Our target is SufE, a bacterial protein that passes sulfur along during the assembly of iron–sulfur clusters. The site we care about lies mostly on helices, with adjoining loops at its edges, and it mixes hydrophobic side chains with charged ones.

Here is the target sequence: METVNERIDQIVEEFVDLDGREKLELLLDFANRLPPLSADYLAKKENEDRRVHECQTSVFLWPEITDGSMQLVAEVAEEAPTVKGFVAILSEAVASRPQTEAQELPDDLLEKMGLADVLGMLRSRGLRAIVSRVRRELIDAE

And here is the starting binder, a nanobody of 114 residues: QVQLVESGGGLVQAGGSLRLSCAASGSTSGILRRGWYRQAPGKQRELVAAILLKIEIDYADSVKGRFTLSRDNAKNTVYLQMNSLKPEDTAVYYCNVFESRNYWGQGTQVTVSS

Residues are numbered sequentially along each chain, with no antibody numbering scheme. Every structure and outcome here is computed, with binding judged from models of the complex and never measured. Each candidate is built on the best design so far, the incumbent, and compared with it. Substitutions are always in the binder, and the residues they touch belong to the target.

We begin in CDR2 with Ile55 to Met. The isoleucine rests against the target's Pro81. The binder bearing this substitution is predicted to engage the target about as tightly as the incumbent does. Methionine gives up the proline and only grazes Glu79, which suggests that the isoleucine's contact is worth little. We keep the starting design.

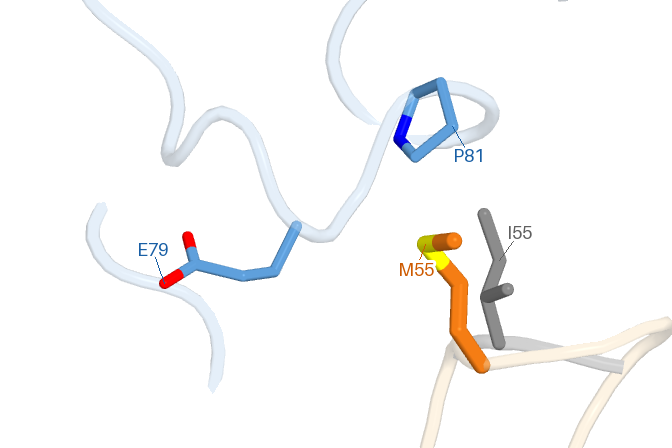
Ile55 to Met near Glu79 and Pro81, with the old side chain in gray, the new one in orange and the target's residues in blue. These views use one predicted model apiece and draw its polar contacts as dashes; the discussion ignores those that don't recur across predictions.

Now take four substitutions together: Leu32 to Ala in CDR1, Ile55 to Phe and Asp58 to Glu in CDR2, and Glu99 to Met in CDR3. Leu32 lies against Gly20, Arg21 and Leu24, and Ile55 against Pro81. Asp58 touches Leu122 and forms a salt bridge with Arg123, while Glu99 has no stable contact. This variant gains predicted affinity.

Ala32 keeps Gly20 and Arg21 but lets go of Leu24. Phe55 spans Pro81 and Leu28. Glu58 lies along Leu122 and Arg123, trading the salt bridge for a hydrogen bond to the arginine's backbone. Met99 just brushes Gly20, and the binder's Leu53 picks up Arg21. Broader hydrophobic coverage may help, but we cannot assign the credit to any one substitution. All four go forward in the new incumbent.

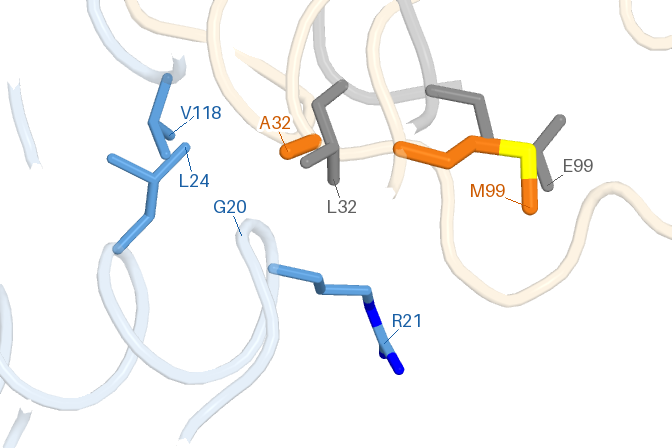
Leu32 to Ala and Glu99 to Met, shown with the target's Gly20, Arg21, Leu24 and Val118.

Over in CDR3, consider Phe98 to Met. The ring sits on Asp117 and Val118. Judged against the incumbent, this candidate's modelled hold on the target is far looser. Methionine reaches the same residues, so the contacts alone do not explain the drop. Perhaps a flat, rigid ring covers this surface in a way that a flexible chain cannot. Phe98 stays.

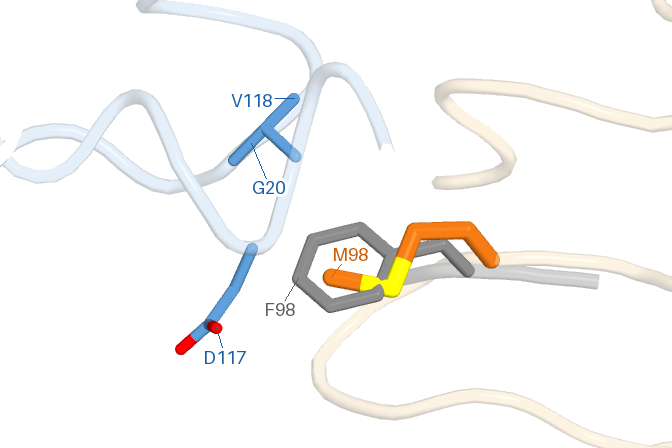
Phe98 to Met beside the target's Gly20, Asp117 and Val118.

A little farther along that loop comes Ser100 to Thr. The serine makes no lasting contact with the target. With threonine in place, the binder is expected to bind much as before. The new residue makes no lasting contact either, so its extra methyl group presumably has nothing to act on. The incumbent stands.

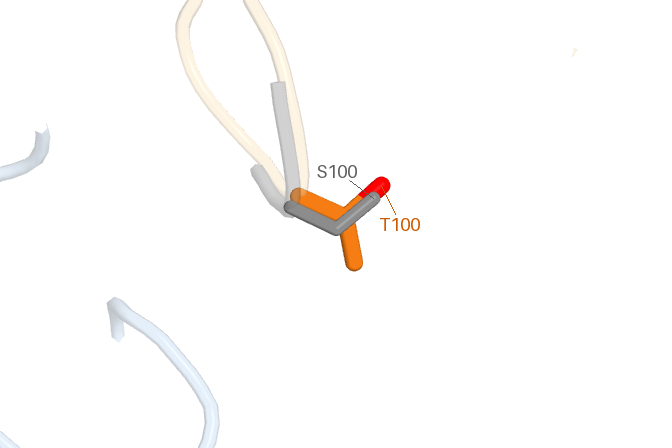
Ser100 to Thr, with no target residue near enough to be drawn.

Back in CDR2, we have Leu52 to Arg. In the incumbent, this leucine nestles against Leu24, Leu119 and Arg123. The substitution weakens predicted binding. The nanobody docks in a different pose, where Arg52 forms salt bridges with Glu14 and Asp17 and a hydrogen bond to the backbone of Glu13. A positive charge is probably unwelcome between leucines and next to another arginine. Notice that new salt bridges need not add up to a better complex. We leave this one behind.

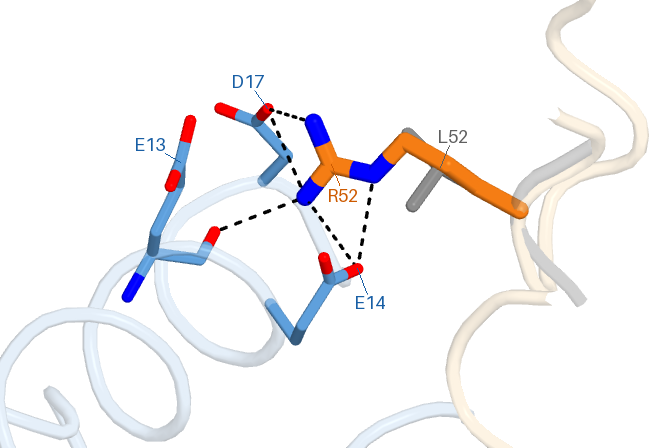
Leu52 to Arg with the target's Glu13, Glu14 and Asp17, the old binder laid onto the new pose.

At the same position, try Leu52 to Phe, starting again from the leucine on Leu24, Leu119 and Arg123. The binder bearing this substitution is computed to engage the target more tightly than the incumbent does. The ring keeps the same partners, although the binder's Glu56 no longer packs against Arg123. The likely explanation is that a larger nonpolar side chain fills the space more completely. Phe52 joins the incumbent.

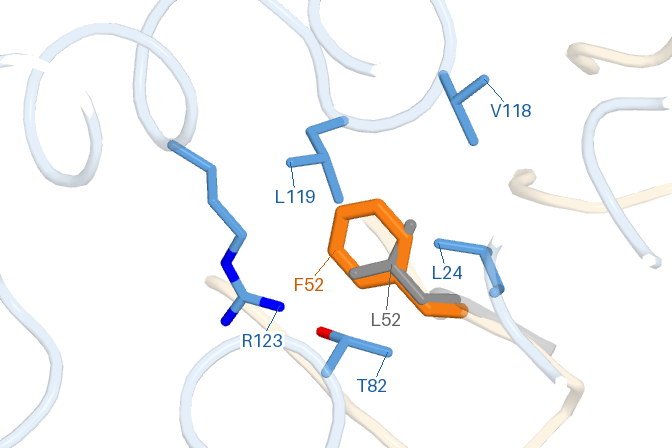
Leu52 to Phe among the target's Leu24, Thr82, Val118, Leu119 and Arg123.

Next is Phe98 to Leu, replacing the ring that covers Asp117 and Val118. This variant loses a great deal of predicted affinity. The model cannot place the binder reliably, so we have no new contacts to read. Taken with the methionine result, this suggests that being hydrophobic is not enough at position 98 and that the ring's shape matters. We retain Phe98.

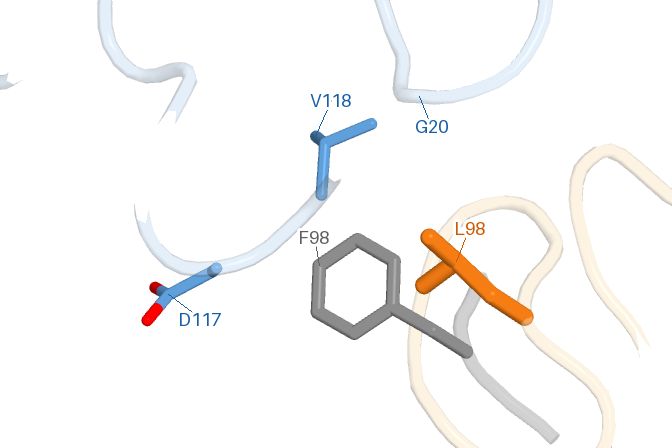
Phe98 to Leu, shown with the target's Gly20, Asp117 and Val118.

Turn to Leu53 to Tyr in CDR2. The leucine lies along one face of a helix, touching Arg21, Leu24, Glu25 and Leu28. Compared with the incumbent's, this candidate's predicted grip is much looser. Tyrosine keeps Arg21 and Glu25, and even makes a hydrogen bond to the glutamate, but it loses both leucines. The binder's Phe52 also slips off Arg123. One exposed hydrogen bond seems a poor exchange for that hydrophobic packing, and Leu53 remains.

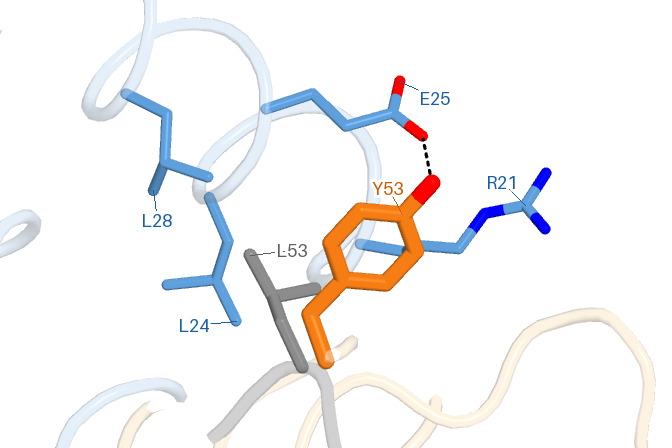
Leu53 to Tyr against the target's Arg21, Leu24, Glu25 and Leu28.

The next candidate combines Phe52 to Trp, Glu56 to Leu, Glu58 to Asn and Phe98 to Tyr. Phe52 contacts Leu24, Leu119 and Arg123. Glu56 sits against Ala80, Pro81 and Thr82, hydrogen-bonds to the threonine's side chain and backbone, and forms a salt bridge with Arg123. Glu58 touches Leu122 and Arg123, bonding to the arginine's backbone, and Phe98 covers Asp117 and Val118.

With these substitutions, the binder is expected to bind far less readily, and no dependable pose emerges. Leucine cannot make Glu56's polar bonds, and tryptophan may crowd its neighbors, but this candidate cannot separate the causes. The incumbent is unchanged.

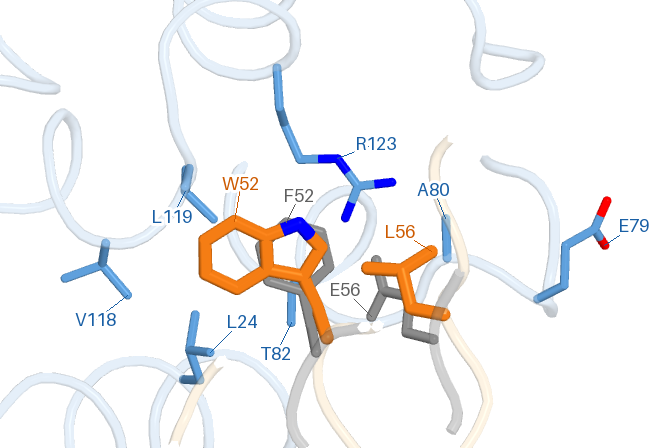
Glu56 to Leu and Phe52 to Trp, with the variant laid onto the earlier design's pose near the target's Leu24, Glu79, Ala80, Thr82, Val118, Leu119 and Arg123.

Now look at Phe98 to Tyr alone, again starting from the ring on Asp117 and Val118. This substitution strengthens predicted binding. Tyrosine has the same partners and shows no new hydrogen bond, so the contacts leave the gain unexplained. It does preserve the ring, and its hydroxyl may suit the polar surroundings of the aspartate. We carry Tyr98 forward, and we learn that a losing combination can hide a useful substitution.

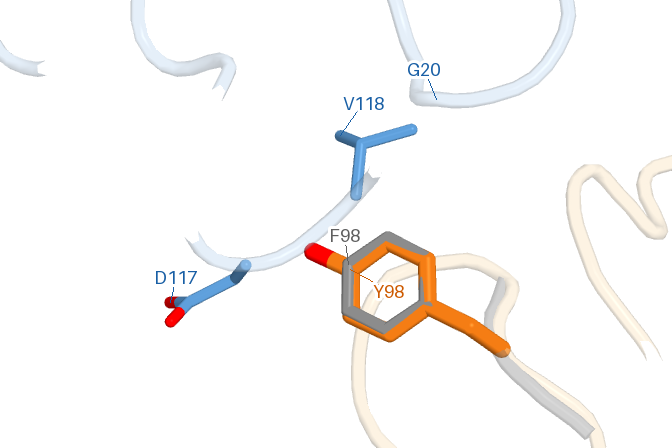
Phe98 to Tyr next to the target's Gly20, Asp117 and Val118.

We return to CDR2 for Phe55 to Met, where the ring bridges Leu28 and Pro81. The binder bearing methionine is predicted to engage the target far less tightly than the incumbent does. Met55 finds no consistent partner. Earlier, methionine was about as good as isoleucine here, and neither reached Leu28. The ring's advantage therefore probably comes from spanning helix and proline together. We keep Phe55.

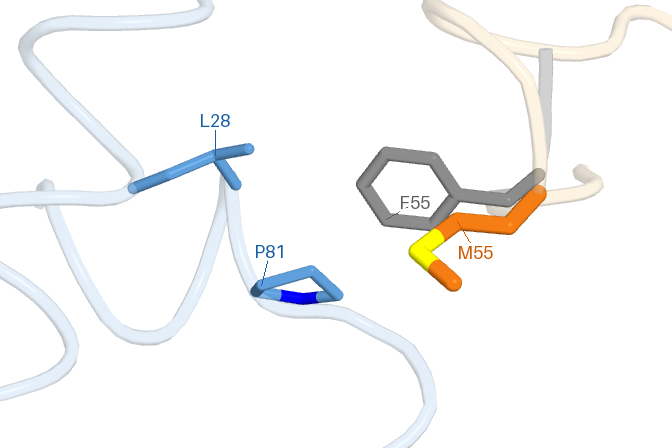
Phe55 to Met with the target's Leu28 and Pro81.

What about Phe52 to Leu, which restores the starting residue where the ring meets Leu24, Leu119 and Arg123? This variant's computed affinity falls sharply. Leucine holds on to the target's leucines but no longer reaches Arg123, and a salt bridge from the binder's Glu58 to that arginine does not make up the difference. Both directions of the swap favor the ring, plausibly for its fuller fit, so Phe52 stays.

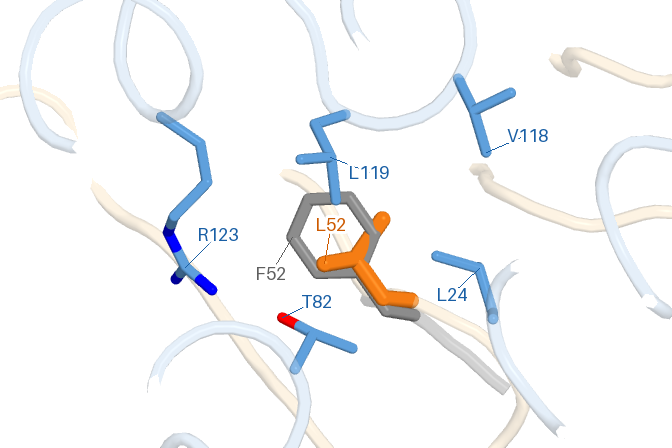
Phe52 to Leu amid the target's Leu24, Thr82, Val118, Leu119 and Arg123.

Also in CDR2 is Lys54 to Gly. The lysine has no persistent contact with the target. Judged against the incumbent, this candidate's modelled hold is firmer. Glycine makes no steady contact either, but over in CDR1 the backbone of the binder's Ile31 gains a hydrogen bond to Arg21. The effect seems indirect. Glycine allows backbone angles that other residues resist, which may let the loops settle more comfortably. Gly54 becomes part of the incumbent.

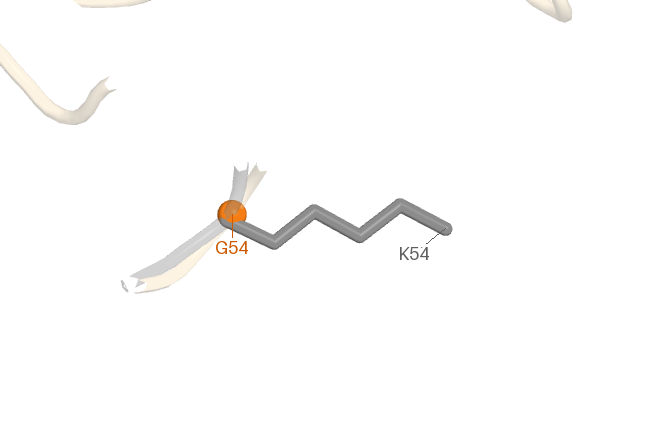
Lys54 to Gly, with no target residue within drawing distance.

Consider now Phe52 to Ser, at the ring that lies on Leu24, Leu119 and Arg123. With serine there, the binder is predicted to bind much less readily. It has no convincing docked position. A small polar side chain would leave the hydrophobic patch uncovered, which fits what the other residues at this position have shown us. We hold on to Phe52.

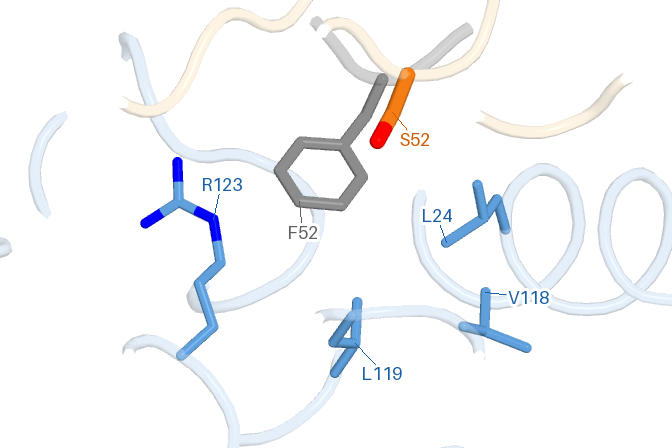
Phe52 to Ser, drawn with the target's Leu24, Val118, Leu119 and Arg123.

Here is a candidate spread over all three binding loops: Gly30 to Gln, Phe52 to Tyr, Leu53 to Tyr and Tyr98 to His. Gly30 only skims Arg21. Phe52 meets Leu24, Leu119 and Arg123, Leu53 lies on Arg21, Leu24, Glu25 and Leu28, and Tyr98 covers Asp117 and Val118. Together these substitutions greatly weaken predicted binding, and the pose becomes uncertain. Tyr53 did badly alone and is a reasonable suspect, but we cannot judge the others individually. None is adopted.

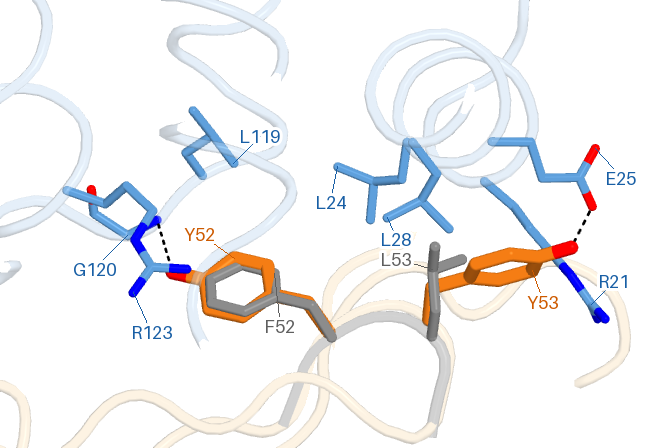
Leu53 to Tyr and Phe52 to Tyr, with the target's Arg21, Leu24, Glu25, Leu28, Leu119, Gly120 and Arg123.

Another combination restores starting residues: Ala32 to Leu, Phe55 to Ile, Glu58 to Asp and Tyr98 to Phe. Ala32 touches Gly20 and Arg21, Phe55 touches Leu28 and Pro81, Glu58 lies on Leu122 and Arg123, and Tyr98 sits on Asp117 and Val118. The binder bearing these is expected to engage the target far less tightly than the incumbent does. The model settles on no trustworthy pose. Undoing the Tyr98 gain and losing the ring at 55 could both contribute, though their shares are unknown. The incumbent stays.

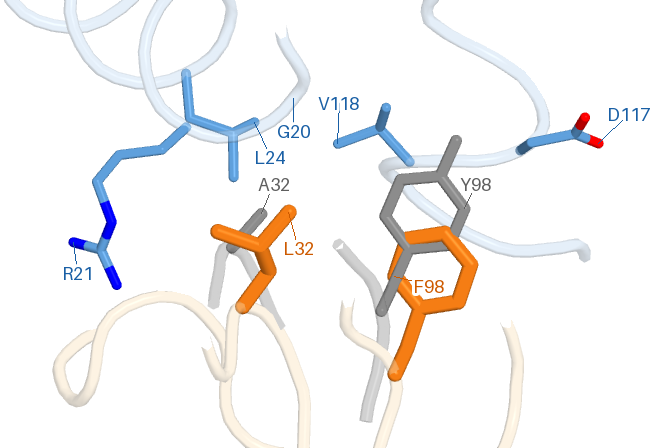
Ala32 to Leu and Tyr98 to Phe, shown with the target's Gly20, Arg21, Leu24, Asp117 and Val118.

Then there is Leu53 to Gly, removing the side chain that runs along Arg21, Leu24, Glu25 and Leu28. This variant loses predicted affinity. Glycine makes only a glancing contact with Leu24. The binder's Phe55 shifts from Leu28 toward Leu24 and Thr82, its Phe52 loses Arg123, and its Ile31 loses the hydrogen bond to Arg21. So Leu53 appears both to cover the helix and to keep its neighbors in position, and we keep it.

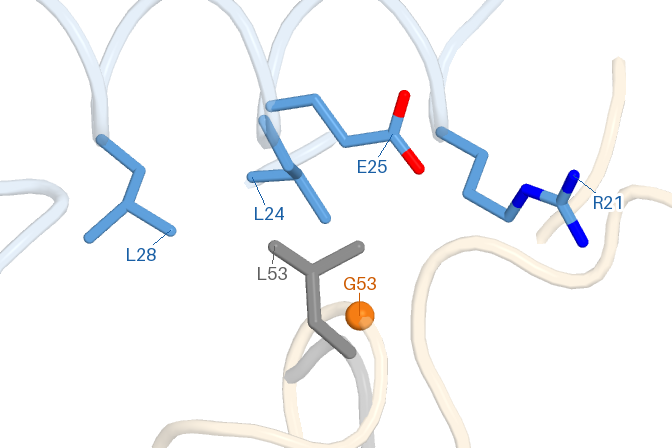
Leu53 to Gly beside the target's Arg21, Leu24, Glu25 and Leu28.

The best design overall is thus the incumbent that emerged with Lys54 to Gly. It differs from the start by Ala32, Phe52, Gly54, Phe55, Glu58, Tyr98 and Met99. It is predicted to bind far better than the starting nanobody, and its interface is modelled with confidence.

Here is its sequence: QVQLVESGGGLVQAGGSLRLSCAASGSTSGIARRGWYRQAPGKQRELVAAIFLGFEIEYADSVKGRFTLSRDNAKNTVYLQMNSLKPEDTAVYYCNVYMSRNYWGQGTQVTVSS

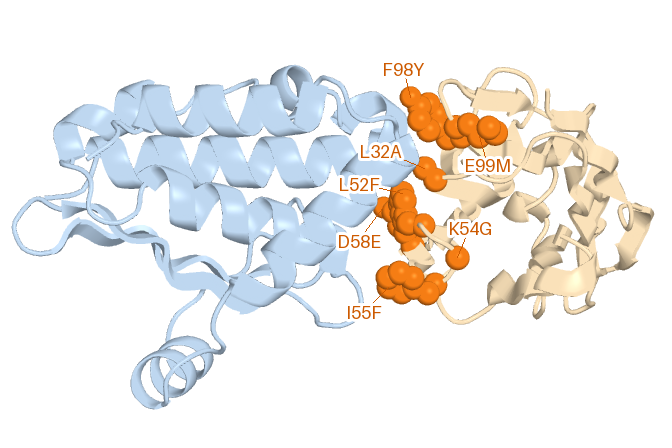
The whole final complex, with the target in pale blue, the binder in pale orange and the side chains that differ from the start as orange spheres.

So what does this target want from a binder? The predictions favor close hydrophobic packing from CDR2: phenylalanine at 52 against the target's Leu24, Leu119 and Arg123, leucine at 53 along the helix from Arg21 to Leu28, and phenylalanine at 55 across Leu28 and Pro81. They prefer glycine to lysine at 54. In CDR3 they favor an aromatic ring at 98 over the target's Asp117 and Val118, with tyrosine the best of those tried.

Polar contacts surround that core. The binder's Glu56 bonds to Thr82 and Arg123, its Arg33 to the backbone of Asp117 and Val118, its Ile31 backbone to Arg21, and its Asp61 to Gln56. The binder's Leu47 and Glu58 cover Leu122, and its Ala32 sits against Gly20 and Arg21. These are reasonable to preserve, though none was tested alone.

The predictions argue against a small or charged residue at 52, tyrosine or glycine at 53, and giving up the ring at 55 or 98. Above all, they discourage trading a well-fitted hydrophobic contact for a new hydrogen bond or salt bridge.